The target is a tetratricopeptide repeat-containing protein from Bacteroidota.

Target sequence: MKRFNQAWLLDPKNENAYWGYAAVYFSFNDINEASKQLDKGLLLNPNSSNILTDKATIYMVSYMNDHQINNLNKAIEVFNQSYKIDPSNQNTLFKLSASYFYKKDCSNAWKYYNECVKLGEQPITREYTEALKNQCKM

Starting minibinder sequence: MLKEVKKAIKKNKKRLKKVKKELLKAVKEGASNVKEISDEVSDLIVAIGLLKFIKDDIEERAAAAQ

Predicted structure:
Amino acid sequence: MKRFNQAWLLDPKNENAYWGYAAVYFSFNDINEASKQLDKGLLLNPNSSNILTDKATIYMVSYMNDHQINNLNKAIEVFNQSYKIDPSNQNTLFKLSASYFYKKDCSNAWKYYNECVKLGEQPITREYTEALKNQCKM
Amino acid sequence: MLKEVKKAIKKNKKRLKKVKKELLKAVKEGASNVKEISDEVSDLIVAIGLLKFIKDDIEERAAAAQ
């Protein structure tokens, strides 16, 4: 990580630099620094559905690690911000579905699942589809 | 279904370990595909967490039925 200040990574107009830093911090479970890097990306592009979805994903993964419901609720709040900006962002739709699945809210889990599959199967997996059918029977 | 979920966790963990190394290299070198690699890392972390949640729910249901 100590060589990340290469010239292209220091370009304040290069959104990819902040994604790279955030992803490295995230992969080492440094959630706070990952979030700070994504906030810098939001300064460049405040209405980025993709950056908002990535930030919400950090809260979602924090919930997966610490089981604190406040993290999951925060994730849903930020996913909803992304959804308002781009309701066709399949990554947002899938992760909203999964967040509600974690909450045992089958109605909303199916709602966002179905909206995602109308647009395309990615990023939904076979295992998730089977889990919805088995654990949230329609 | 439990067997397939456990297999998927193992497969995704192996892939994540490999892609993390690719991410570090890509960020260090300033590669143009950093975003694509970072998206895969994020996707794998989320997939593993979701699979673990599914696994735990299946095991809890099985234990309650005994």
């Amino acid at each position: 990580m100590k060589r990340f200040n290469q010239a292209w990574l220091l370009d304040p107009k290069n959104e990819n630099a902040y994604w790279g830093y955030a992803a490295v911090y995230f992969s080492f479970n440094d959630i706070n620094e990952a979030s700070k890097q994504l906030d810098k990306g939001l300064l460049l592009n405040p209405n980025s559905s993709n950056i908002l979805t990535d930030k919400a994903t950090i809260y979602m993964v924090s919930y997966m690690n610490d089981h604190q419901i406040n993290n999951l609720n925060k994730a849903i709040e930020v996913f909803n911000q992304s959804y308002k900006i781009d309701p066709s962002n399949q990554n947002t739709l899938f992760k909203l579905s999964a967040s509600y699945f974690y909450k045992k809210d089958c109605s909303n889990a199916w709602k966002y699942y179905n909206e995602c599959v109308k647009l395309g199967e990615q990023p939904i997996t076979r295992e998730y589809t089977e889990a919805l059918k088995n654990q949230c029977k329609m | 279904m439990l067997k397939e979920v456990k297999k998927a966790i193992k497969k995704n963990k192996k892939r994540l370990k490999k892609v993390k190394k690719e991410l570090l290299k890509a960020v260090k070198e300033g590669a143009s595909n950093v975003k694509e690699i970072s998206d895969e890392v994020s996707d794998l972390i989320v997939a593993i967490g979701l699979l673990k949640f599914i696994k735990d729910d299946i095991e809890e249901r099985a234990a309650a039925a005994q």

Every structure and every verdict on binding below came from computational prediction, and none was measured.

## Candidate 1: F53->I

The starting design served as the first reference, the best design so far. In its second helix, F53 rested against target F101 and Y102. With the replacement F53->I, the candidate ranked lower and was dropped. Isoleucine still reached target Y102 but lost F101, which suggests that a flat ring spans these two aromatic residues better than a branched aliphatic side chain.

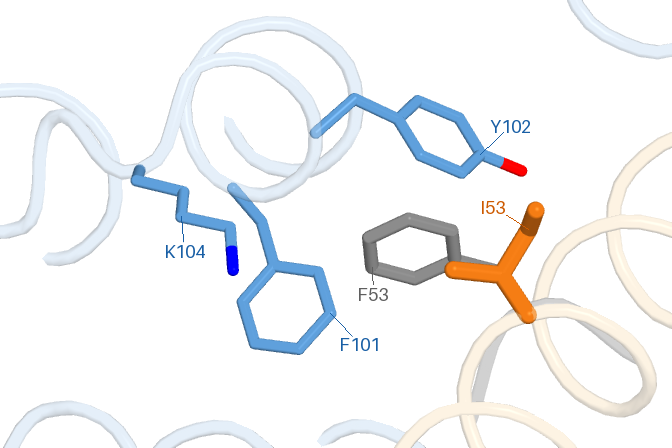
F53->I beside target F101 and Y102, with the old side chain in gray, the new one in orange and target residues in blue. The close-ups each come from a single predicted structure, whose polar contacts are dashed; the text counts only contacts that most of the models share.

## Candidate 2: L50->V

Binder L50, also in helix 2, sat among target F94, A98, F101, Y102 and Y128. L50->V was predicted to bind worse, so leucine stayed. Of those target residues, valine kept only Y102 and Y128. Binder M1 and I54 also lost contacts, while D43 and V46 gained some. Being one carbon shorter, valine probably left this hydrophobic pocket underfilled.

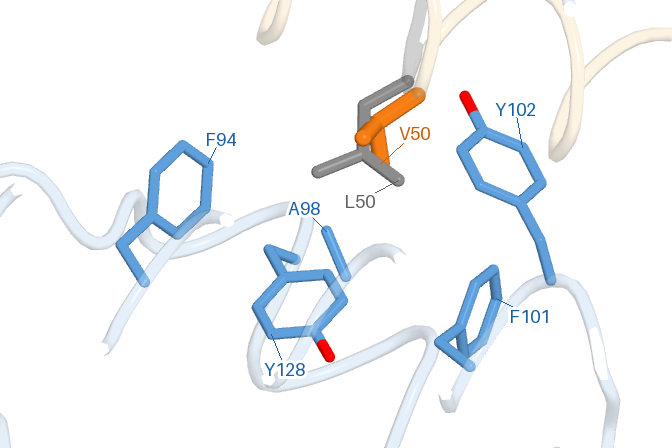
L50->V among target F94, A98, F101, Y102 and Y128.

## Candidate 3: S38->Y

S38->Y put a large ring at a helix 2 position where serine only grazed target W19 and A23. The candidate scored about level with the reference and was not kept. Tyrosine lay against target A23, F26 and D54, and binder K35 gained a salt bridge to that aspartate, but binder L23 lost target V24. The gains may have been offset by the cost of accommodating the ring.

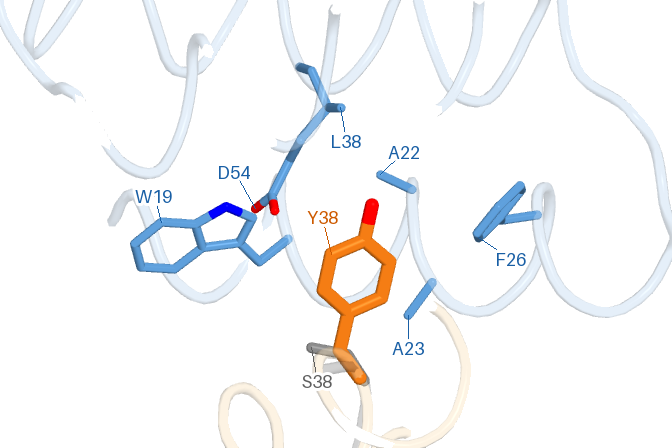
S38->Y with target W19, A23, F26 and D54.

## Candidate 4: S38->P

The same binder serine, at the edge of target W19 and A23, underwent S38->P. This design underperformed in silico and was discarded. Proline made firmer contact with both residues, and other contacts appeared, but binder V27, I45 and I54 each lost a partner. Proline cannot donate a backbone hydrogen bond, so strain in helix 2 may have outweighed the added packing.

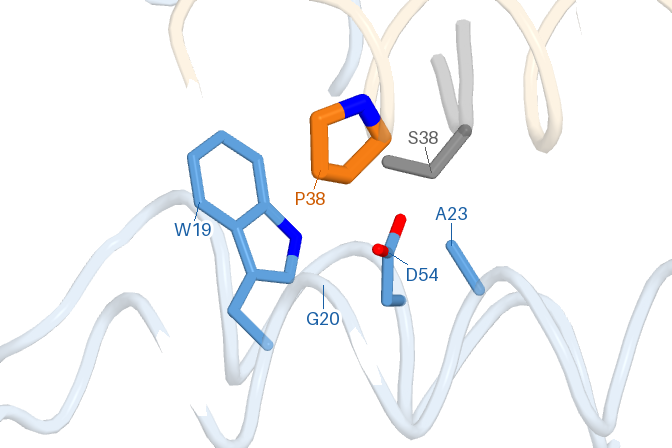
S38->P near target W19, G20, A23 and D54.

## Candidate 5: I45->V

In helix 2, binder I45 touched target F26, S27 and V61. Shortening it by I45->V left the ranking about the same, and the reference stood. Valine held on to target F26 and V61 while giving up S27, so the contact with that serine seems to have mattered little.

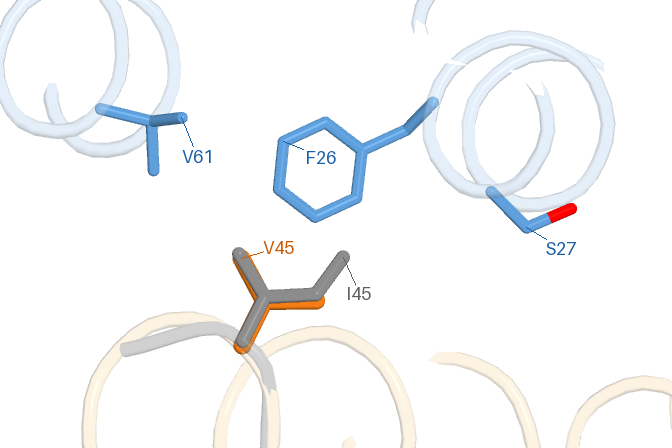
I45->V facing target F26, S27 and V61.

## Candidate 6: A47->T

Binder A47, in helix 2, had no consistent contact with the target. A47->T ranked higher and became the reference. Threonine itself only brushed target F94 and T125. Around it, binder D43 now met target P123, binder V46 met target F94, and the backbone of binder G49 hydrogen-bonded to target Y102, although binder I45 lost target V61. The benefit may have been indirect, arising from how the helix settled on the target.

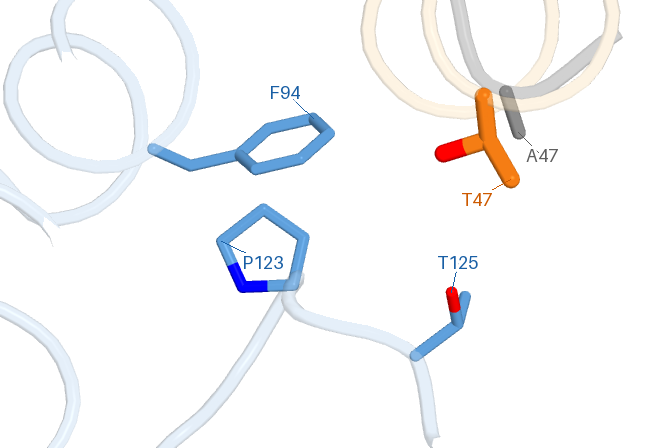
A47->T near target F94, P123 and T125.

## Candidate 7: D43->N

D43->N removed the charge from a helix 2 residue that formed a salt bridge with target K95 and leaned on target P123. The candidate was predicted to bind better, and the replacement was carried forward. Asparagine stayed against target P123 and hydrogen-bonded to both N91 and K95. Binder D39 also gained a hydrogen bond to target N91, and binder V46 reached target M64. A neutral amide costs less to remove from water than a carboxylate and can both donate and accept hydrogen bonds, which plausibly outweighed the lost salt bridge.

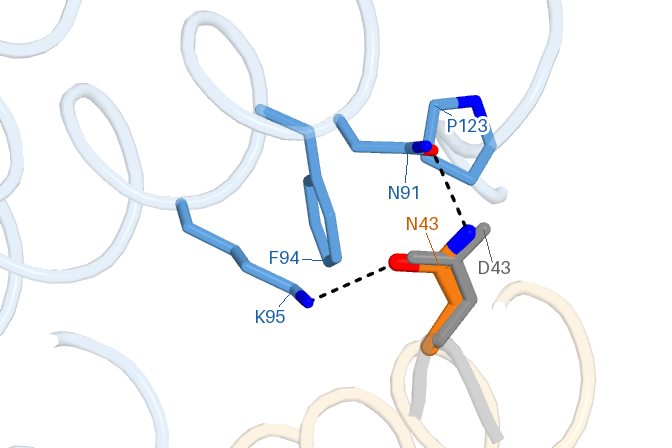
D43->N with target N91, F94, K95 and P123.

## Candidate 8: S38->I

Binder S38 still made only glancing contact with target W19, A23 and D54. S38->I outperformed the reference in silico and took its place, joining T47 and N43 in the binder. Isoleucine covered target W19, G20 and A23. Binder S42 gained a hydrogen bond to target D54, binder D39 no longer sat close to that like charge, and binder I54 reached target Y128, though the recent contacts of binder V46 with target M64 and of binder G49 with target Y102 lapsed. Isoleucine probably suited this nonpolar patch without tyrosine's bulk or proline's backbone penalty, although those two were tried on an earlier reference.

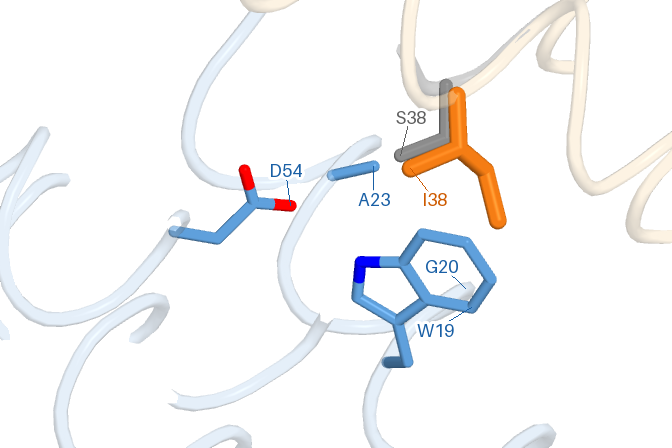
S38->I beside target W19, G20, A23 and D54.

## Candidate 9: D39->A, V46->T, D57->N

Three helix 2 replacements came together: D39->A, V46->T and D57->N. Binder D39 touched target W19 and hydrogen-bonded to target N91, binder V46 lay against target M60, F94 and K95, and binder D57 hydrogen-bonded to target Q135. Predicted binding was essentially unchanged, and none was kept. Alanine scarcely reached the old partners, whereas threonine and asparagine preserved theirs. New packing by binder K35, L50 and F53 may have balanced the loss, but the individual effects could not be separated.

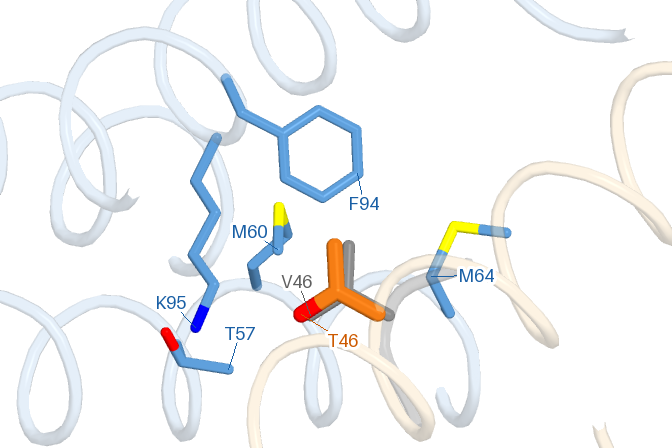
V46->T among target T57, M60, M64, F94 and K95.

## Candidate 10: F53->H

F53->H exchanged the binder ring lying on target F101 and Y102 for a smaller, more polar one. It ranked alongside the reference, which was retained. Histidine contacted both aromatic residues, with some rearrangement of contacts at binder L50 and I54. Taken with the lower rank of isoleucine here, this suggests that ring shape mattered more than hydrophobicity.

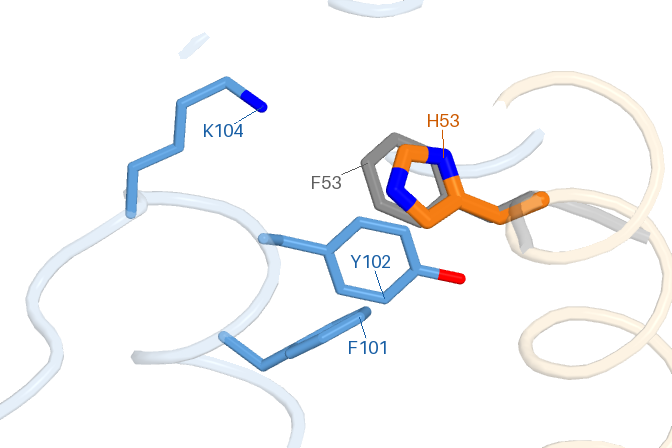
F53->H beside target F101, Y102 and K104.

## Candidate 11: S32->G

Binder S32 lay in the loop between the helices and had no lasting target contact. S32->G scored about the same as the reference and was not adopted. Glycine made no steady contact either, and any added flexibility apparently had little effect on the interface.

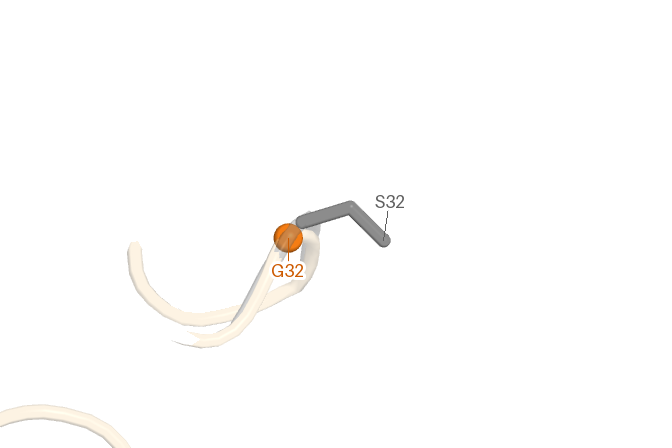
S32->G in the binder loop, with no target residue near enough to be drawn.

## Candidate 12: V41->I

V41->I added a carbon to a helix 2 side chain that just skimmed target S27. The candidate scored below the reference, so valine remained. Isoleucine now pressed on target S27, and binder G49 and L50 gained contacts with target Y102. However, binder V27 lost target G20 and binder I54 lost target Y128. Extra bulk against the serine may have nudged the binder away from more useful packing.

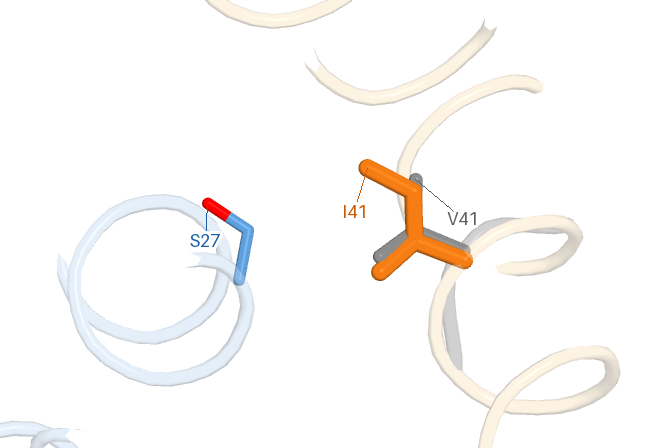
V41->I next to target S27.

## Candidate 13: S42->T

Binder S42, in helix 2, hydrogen-bonded to target D54 and K95. S42->T was predicted to bind about equally well, and serine was kept. Threonine lost both bonds and instead rested on target F26, while binder L50 gained packing with target Y102. This looks like a roughly even exchange of polar for nonpolar contact.

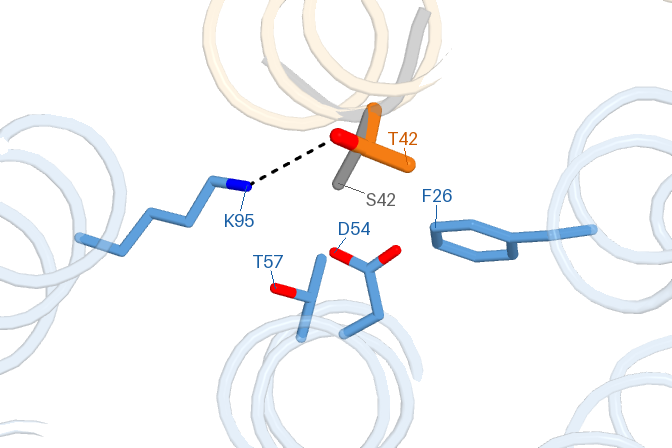
S42->T with target F26, D54, T57 and K95.

## Candidate 14: G30->F

In the binder loop, G30 lightly touched target Q6 and W8. G30->F ranked far lower and was rejected. The prediction yielded no reliable placement of the binder, so there were no new contacts to interpret. The loop may need a backbone shape that glycine adopts easily, or there may be no room for a phenyl ring so near the target.

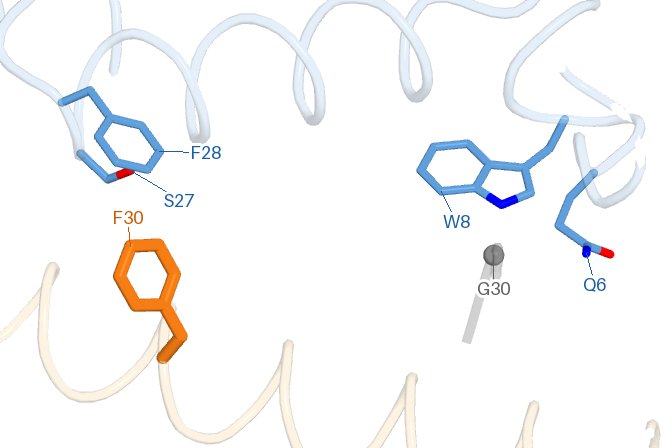
G30->F laid onto the reference's pose, with target Q6, W8, S27 and F28.

## Candidate 15: A8->K, A26->L, I38->M

This candidate combined A8->K and A26->L in helix 1 with I38->M in helix 2. Binder A8 touched target E127, binder A26 had no regular target partner, and binder I38 covered target W19, G20 and A23. The combination underperformed in silico by a wide margin and was dropped. Lysine kept target E127 and added a salt bridge to E130, leucine stayed off the interface, and methionine retained isoleucine's partners. Meanwhile, binder M1 lost target E130 and A131, and binder E4 lost its salt bridge to target R126. A disturbed binder N-terminus is one possible cause, but no single replacement could be blamed.

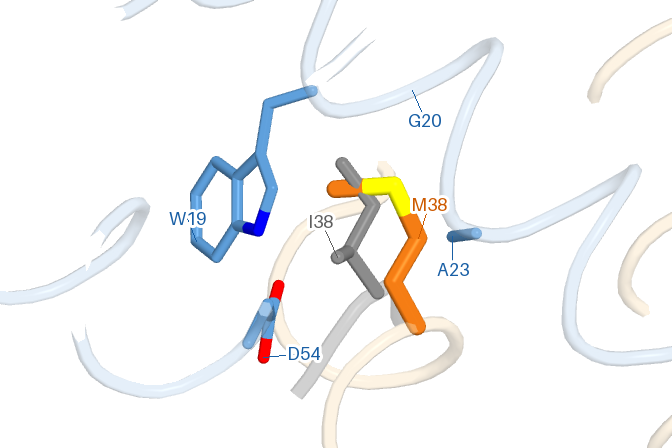
I38->M near target W19, G20, A23 and D54.

## Candidate 16: D39->E

D39->E lengthened the helix 2 acid that touched target W19 and hydrogen-bonded to target N91. The ranking hardly moved, and the reference stood. Glutamate kept only target W19, and the salt bridge from binder E4 to target R126 disappeared. Neither that bridge nor this position's hydrogen bond therefore seemed essential.

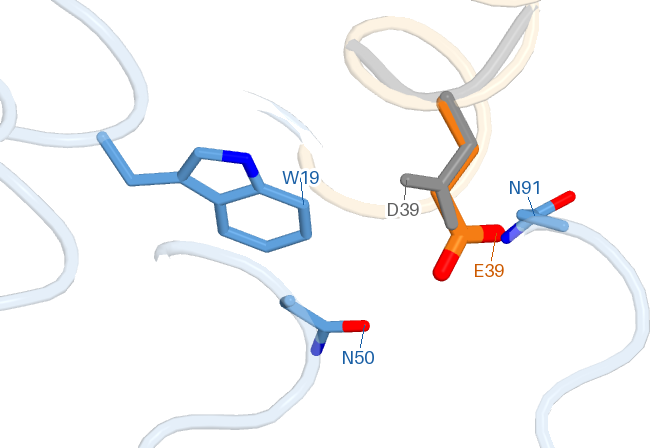
D39->E with target W19, N50 and N91.

## Candidate 17: F53->H, D57->I, I58->Y

F53->H, D57->I and I58->Y altered the C-terminal part of helix 2. Binder F53 lay on target F101 and Y102, binder D57 hydrogen-bonded to target Q135, and binder I58 had no persistent target contact. The candidate scored above the reference, and all three replacements were kept. Histidine preserved both aromatic contacts, isoleucine traded the hydrogen bond for packing against target F101, and tyrosine grazed target E130, A131 and N134. Elsewhere, the backbone hydrogen bond to target Y102 passed from binder L50 to G49, the backbone of binder E29 bonded to target N5, and binder M1 lost its contacts.

Since F53->H alone had been neutral, the gain probably involved position 57, position 58 or the combination. Added hydrophobic cover for target F101 is a plausible reason, though it was never isolated.

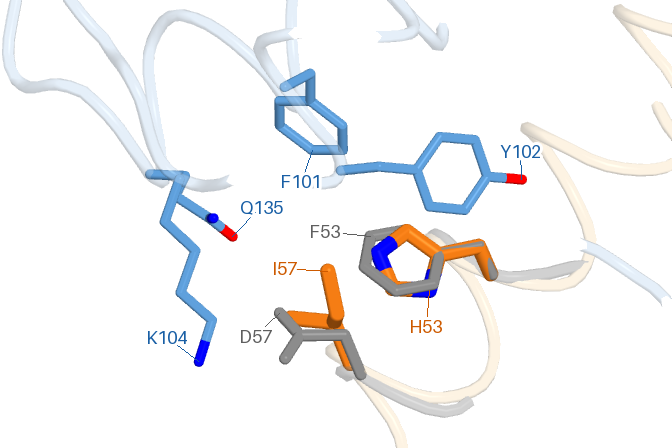
F53->H and D57->I beside target F101, Y102, K104 and Q135.

## What the predictions favor

Candidate 17 was the best design overall and ranked far higher than the start. It carried S38->I, D43->N, A47->T, F53->H, D57->I and I58->Y.

Final sequence: MLKEVKKAIKKNKKRLKKVKKELLKAVKEGASNVKEIIDEVSNLIVTIGLLKHIKDIYEERAAAAQ

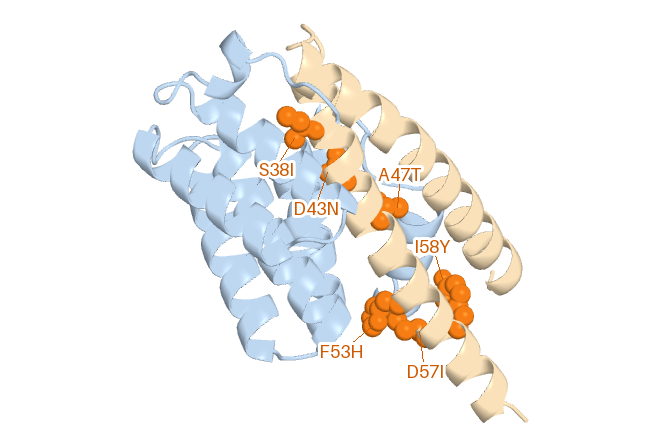
The whole final complex, with the target in pale blue, the binder in pale orange and side chains that differ from the start as orange spheres.

In the models, binder helix 2 carried most of the interface. The predictions favor leucine over valine at binder position 50, in the pocket formed by target F94, A98, F101, Y102 and Y128. Beside it they favor a flat ring at position 53, either phenylalanine or histidine, and the best design added cover for target F101 through binder I54 and I57. At binder position 38 they favor isoleucine against target W19, G20 and A23. Binder L23, L24 and V27 in helix 1 extended that nonpolar patch, while I45 and V46 packed in the middle of the site.

That middle region also suits small, neutral polar side chains on the binder: asparagine at 43 for target N91 and K95, threonine at 47, and serine or threonine at 42. Binder positions 32, 39 and 45 tolerated the modest replacements tried.

The predictions argue against proline at binder position 38, isoleucine at 41 or 53, and especially phenylalanine in place of loop G30 or the combination of A8->K, A26->L and I38->M. A new contact or salt bridge did not by itself ensure a higher rank, so each replacement is best judged by its modelled effect on the whole interface.